# Recognition of a Flavobacterium PglD domain protein by a minibinder

The target is a PglD N-terminal domain-containing protein from Flavobacterium.

Target sequence: MLNFDKKIAVFGTGGLAKDVFYCLKDIFKANNISIYDQVIFVDKEKTSENYFLNCPLLVENDFISDDFQIVLAIGNPNIRKRLVSGLSKNTFFPTIIHPTVLLNETANVGKGVIILQNSVISCDVTIGDFTIVDRAVQVGHDCNISNFVHLSPASVLSGNVNLHACVEIGTNASLKQNIEIVEETVIGMGAVVVKSITEKGTYIGNPVKKLK

Starting binder sequence: SSLEEQLEDLEEFLEAVEEFLEELEEVENREELKEANEEIAEELEGFPESIQPIVLYIAERMDYDGDDKEIMLDAVEAVRDYVEEEIEEIEEKL

All structures and effects on binding described here are computational predictions, not measurements.

## Contacts at target I204 and D43

The binder mutation P53G is predicted to be deleterious relative to the starting design, which serves as the reference. P53 lies in helix 3 and rests against I204, on a strand of the target. The variant cannot be placed on the target with confidence, so its contacts are unknown. Glycine offers no side chain to cover an isoleucine and makes the backbone more flexible, and either change could contribute.

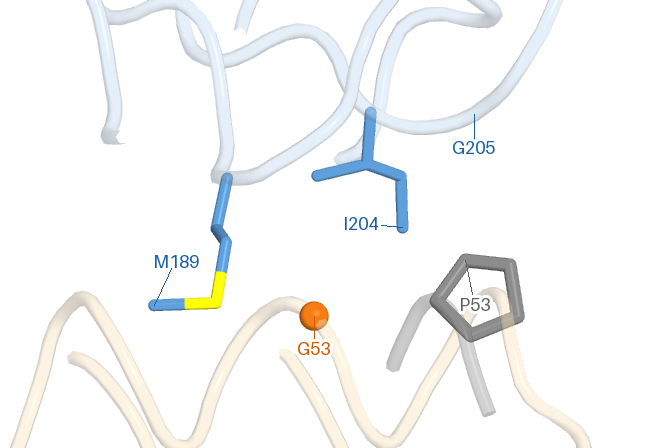
P53G laid onto the reference pose near target M189, I204 and G205, with the old side chain in gray, the new in orange and target residues in blue. Each close-up shows one of several predicted models, with close polar atoms joined by dashes; the description keeps to bonds found in a majority of the models.

R30D/D68F is expected to reduce affinity. In the reference, R30 of helix 2 forms a salt bridge with target D43, while the loop residue D68 only grazes target K44 and I79. No reliable pose emerges for the variant. Aspartate at 30 would set like charges against each other, and phenylalanine at 68 removes an acid from beside a lysine, but the two effects cannot be separated.

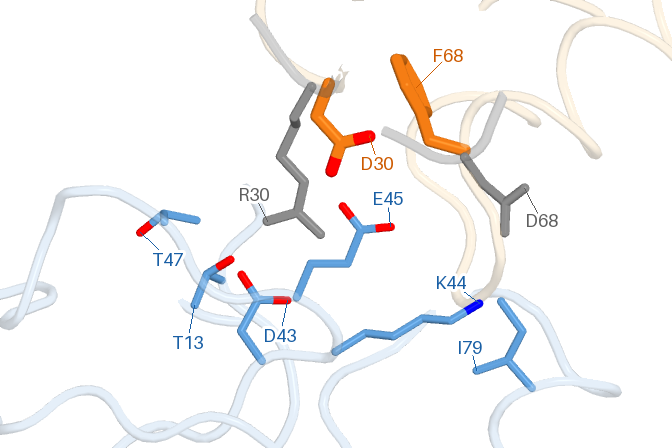
R30D/D68F laid onto the reference pose, with target D43, K44, E45 and I79.

## The backbone at target T171 and M189, and flanking contacts

With E60V/A78E, predicted binding is greatly reduced. E60, in helix 3, lies against target G170 and M189 and hydrogen-bonds to the backbone of T171 and M189. A78, in helix 4, touches target K212. The variant's placement is uncertain. A valine side chain cannot form hydrogen bonds, and any attraction between the new glutamate and K212 is apparently too little to rescue the pair.

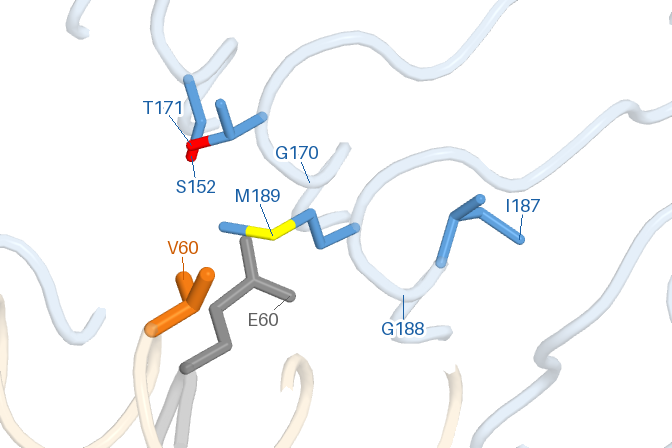
E60V beside target G170, T171 and M189.

P53A is predicted to be deleterious. Alanine favors a helix and has a methyl group to offer target I204, yet the model finds no dependable binding mode. Since glycine also falls short, flexibility alone is an unlikely explanation. The proline ring may supply a packing surface or a local backbone shape that neither smaller residue reproduces.

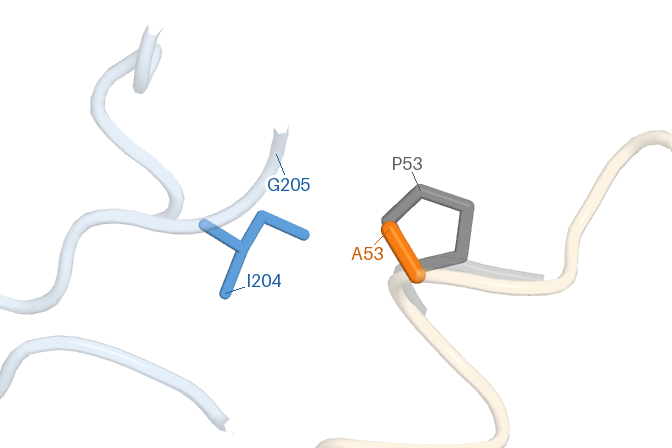
P53A next to target I204 and G205.

For R30K/E86D, predicted binding is reduced. The reference has salt bridges from R30 to target D43 and from E86, in helix 4, to target K209. Both mutations keep the charge but shorten the side chain, and lysine also lacks the broad hydrogen-bonding guanidinium group of arginine. With no trustworthy pose, one can only infer that geometry matters for at least one of these bridges.

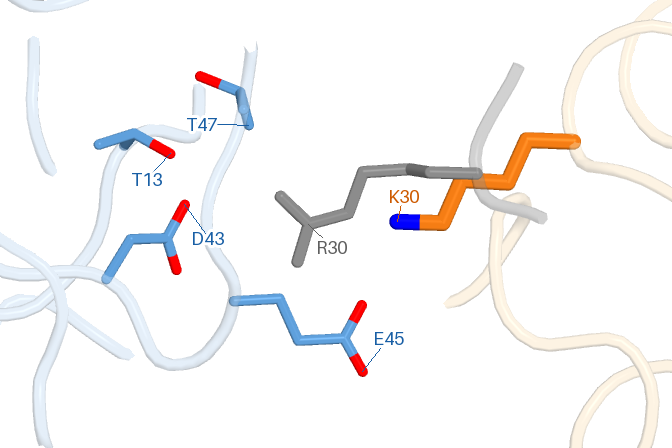
R30K near target D43, E45 and T47.

D65N/A78V is expected to reduce affinity. D65, in helix 3, sits against target N76, and A78 against target K212. Asparagine keeps the size of aspartate but drops its charge, while valine adds branched bulk that is less suited to a helix. The resulting complex is too uncertain to show which change matters.

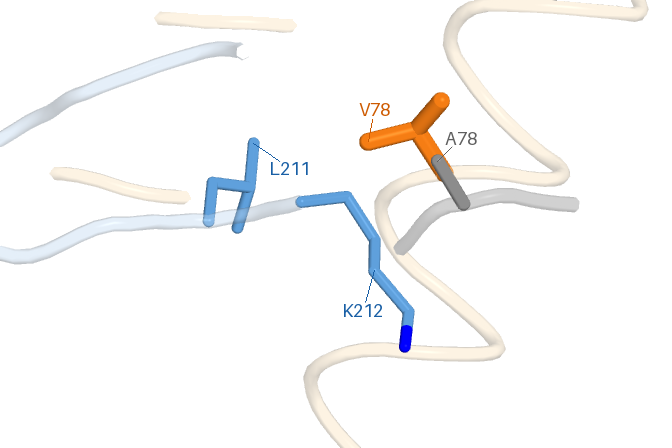
A78V beside target L211 and K212.

E60T is predicted to be deleterious, and it yields no well-defined complex. This variant isolates position 60. Threonine can form hydrogen bonds, but it is short, branched and uncharged, so it probably cannot replace the carboxylate that reaches the backbone of target T171 and M189.

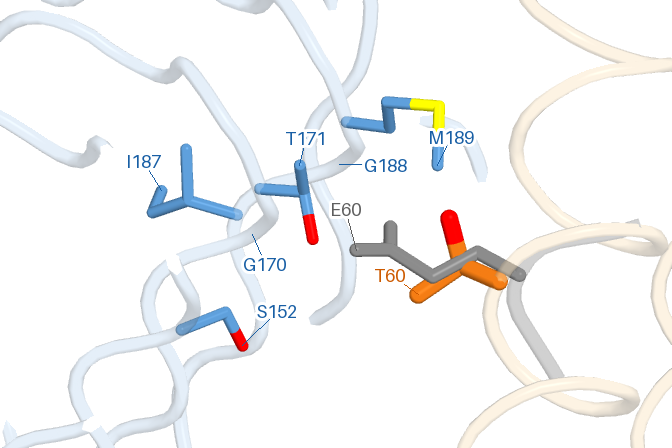
E60T facing target G170, T171 and M189.

## The loop at target G75 and N76, and the face of helix 3

Y64I is expected to enhance affinity greatly. In the reference, this helix 3 tyrosine leans on target H150 and hydrogen-bonds to S152. The isoleucine gives up both interactions and instead packs against G75 and N76, in a target loop. Glycine leaves the main chain accessible, and a compact aliphatic group may fit there more closely than the long aromatic ring fits at its own site. A hydrogen bond can thus be expendable when another shape suits the surface. Y64I is carried forward in the new reference.

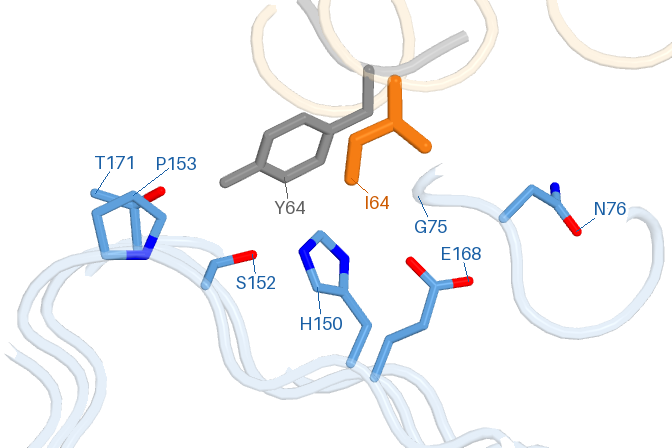
Y64I with target G75, N76, H150 and S152.

D65L/D74L is predicted to be strongly deleterious. In the new reference, D65 both touches target N76 and hydrogen-bonds to it, whereas D74, in helix 4, only brushes target K212. The variant has no credible docked arrangement. Leucine cannot keep the bond to N76, which is a plausible cause, although the loss of charge at 74 may also count.

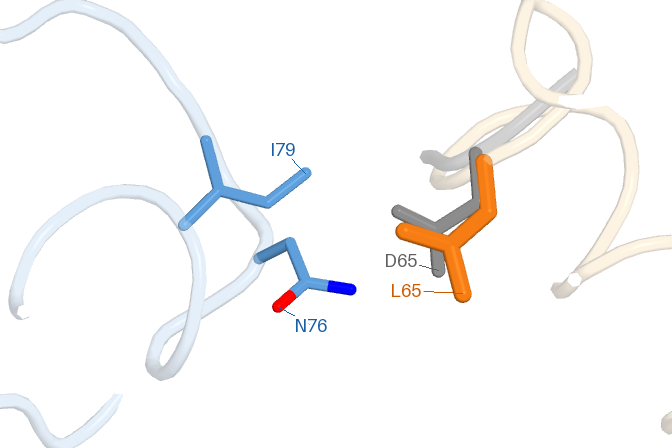
D65L laid onto the reference pose near target N76 and I79.

Predicted binding is sharply reduced by P53F/I54W. P53 now fits against target I204 and G205, and its helix 3 neighbor I54 makes only marginal contact with I204. The model cannot settle on a position for the variant. Two large aromatic groups may crowd this patch and hold the helix away from the target, even though both are hydrophobic.

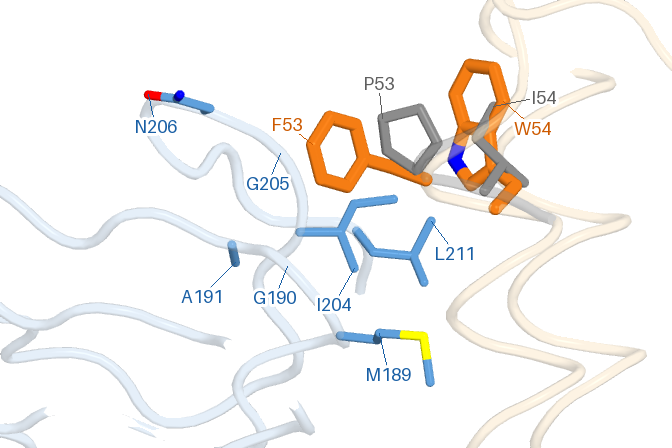
P53F/I54W near target M189, I204, G205 and L211.

E60M/D65I is expected to reduce affinity substantially. Besides its two backbone partners, E60 in this reference has a further hydrogen bond to target T171, and D65 has its bond to N76. Methionine roughly matches glutamate in length, but neither new side chain is a good substitute for a carboxylate. No convincing pose remains, consistent with the loss of one or both polar anchors.

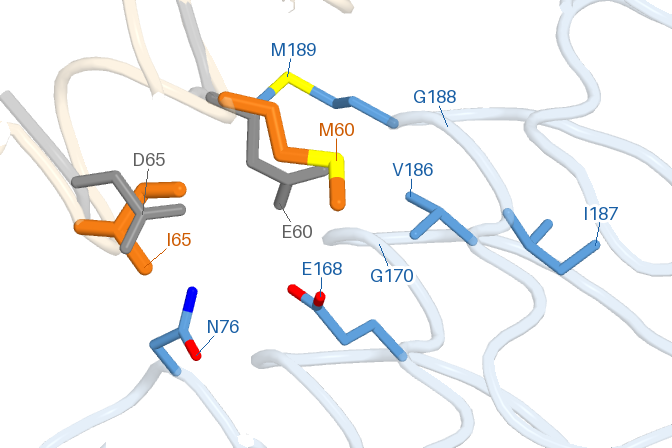
E60M/D65I with target N76, G170 and M189.

## The polar anchors and the binder's periphery

E60D is predicted to be deleterious. Here the complex is defined well enough to inspect. D60 still touches target M189, but it loses the contact with G170 and all the hydrogen bonds of E60. Binder I64 gains a contact with target H150, which does not make up the difference. As the charge is unchanged, the likely problem is the reach lost with one methylene group.

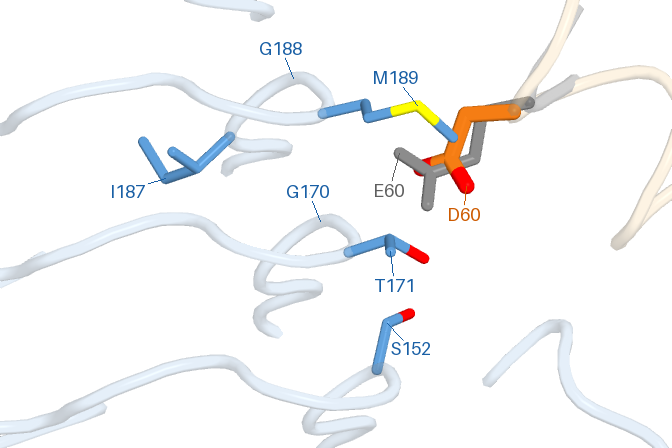
E60D beside target G170, T171 and M189.

Q6E is predicted to be neutral. Position 6 lies in helix 1, and neither glutamine nor glutamate makes a persistent contact with the target. An added charge seems to be tolerated here, and the mutation is not retained.

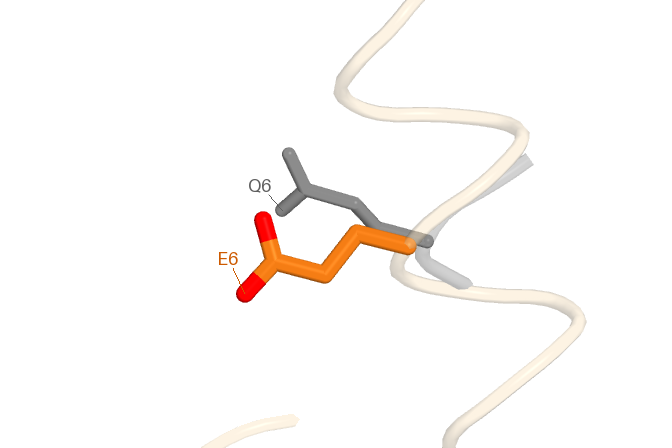
Q6E, with no target residue near enough to be drawn.

With R30K/R61H, predicted binding is greatly reduced. In the reference, R30 bridges to both target D43 and E45, and R61 of helix 3 pairs with target E168. The variant's binding mode is unresolved. Lysine is less able to span two carboxylates, and histidine is shorter than arginine and mostly uncharged at neutral pH. R30K appears in two unfavorable variants but never alone, so its own cost remains unknown.

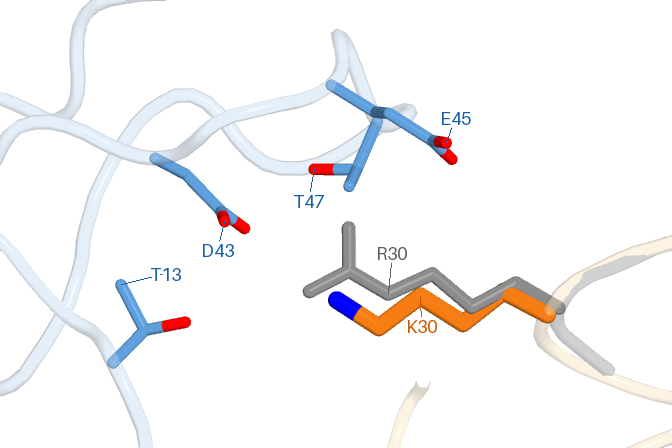
R30K laid onto the reference pose near target D43 and E45.

I54F/D65Q is predicted to be strongly deleterious. Phenylalanine enlarges a side chain that scarcely reaches target I204, while glutamine replaces the acid bonded to target N76 with a longer, neutral amide. The binder is not reliably positioned. Crowding at 54 and a misplaced polar group at 65 are both possible causes.

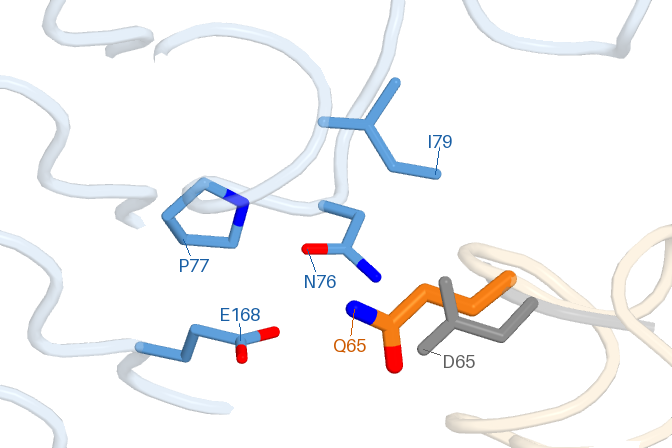
D65Q near target N76, P77 and I79.

L10Y/Q52R is expected to enhance affinity. Neither position 10, in helix 1, nor position 52, in helix 3, has a lasting contact with the target before or after mutation, so the contacts do not explain the gain. An indirect effect on the binder's fold or charge is conceivable, but neither mutation can be credited alone. Both join Y64I in the reference.

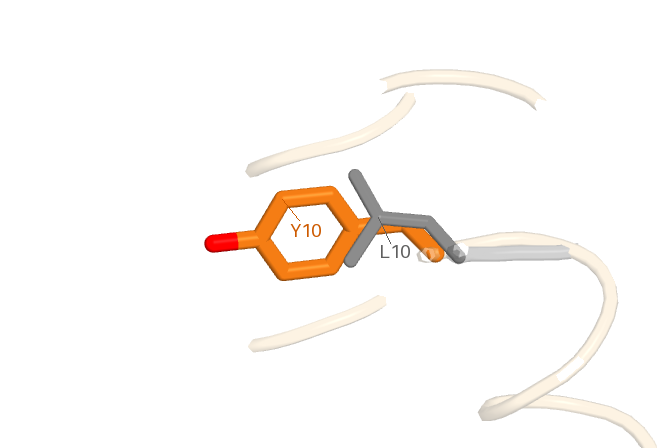
L10Y, with no target residue close enough to be shown.

On this background, E60D is expected to reduce affinity. D60 keeps its hydrogen bonds to target T171, including the one to the backbone, and still touches M189. It loses the contact with G170 and the bond to the M189 backbone. These two losses are common to both E60D variants, which suggests that the length of glutamate lets it engage T171 and M189 together. E60 is retained.

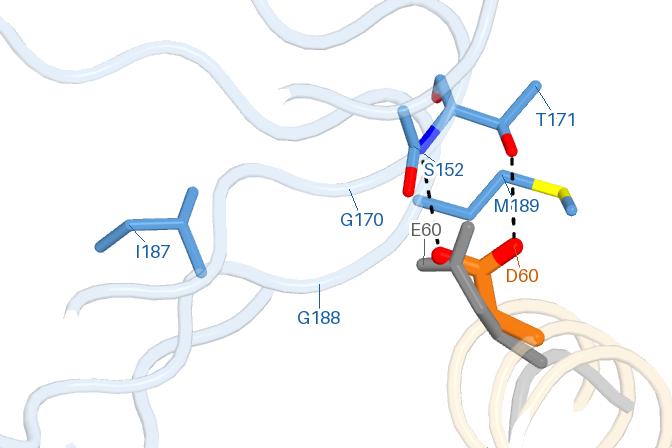
E60D with target G170, T171 and M189.

## The interface as a whole

The best design carries L10Y/Q52R/Y64I. Its predicted binding is greatly improved over the start, and its interface is modelled with confidence.

Final binder sequence: SSLEEQLEDYEEFLEAVEEFLEELEEVENREELKEANEEIAEELEGFPESIRPIVLYIAERMDIDGDDKEIMLDAVEAVRDYVEEEIEEIEEKL

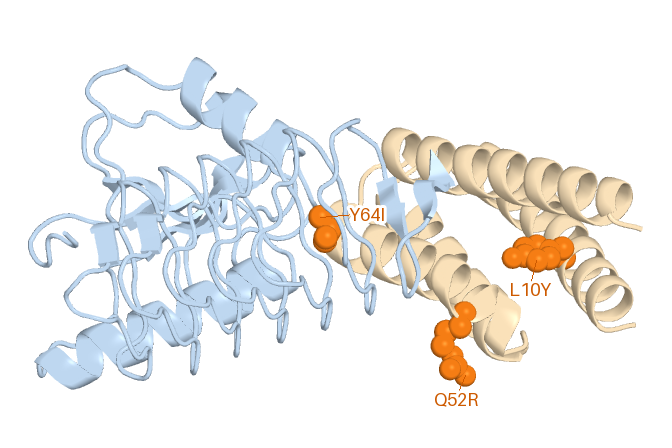
The final complex, with the target in pale blue, the binder in pale orange and the side chains that differ from the start as orange spheres.

The predictions favor a binder whose helix 3 combines close packing with precisely placed polar groups. The clearest preferences are those isolated by single mutations: proline at 53 against target I204 and G205, glutamate at 60 reaching the backbone of target T171 and M189, and isoleucine in place of tyrosine at 64 against target G75 and N76. Binder L56 covers target M189, while Y57 and Y82 together cover target T202, I204, K209 and L211, although these three binder positions are untested.

Around this core, the models favor complementary charges: binder R30 with target D43 and E45, R61 with E168, E86 with K209, and D67 and D68 with K44. R30 also lies near the like charge of K44. Keeping aspartate at 65 for target N76 and a small residue at 78 beside target K212 looks prudent, though the evidence for these and for the salt bridges comes at most from paired mutations.

The predictions argue against shrinking P53, placing aromatic bulk at 53 and 54, shortening or neutralizing E60, and exchanging interfacial acids for hydrophobic residues. They also caution that preserving a charge is not enough when the new side chain cannot reach the same partners.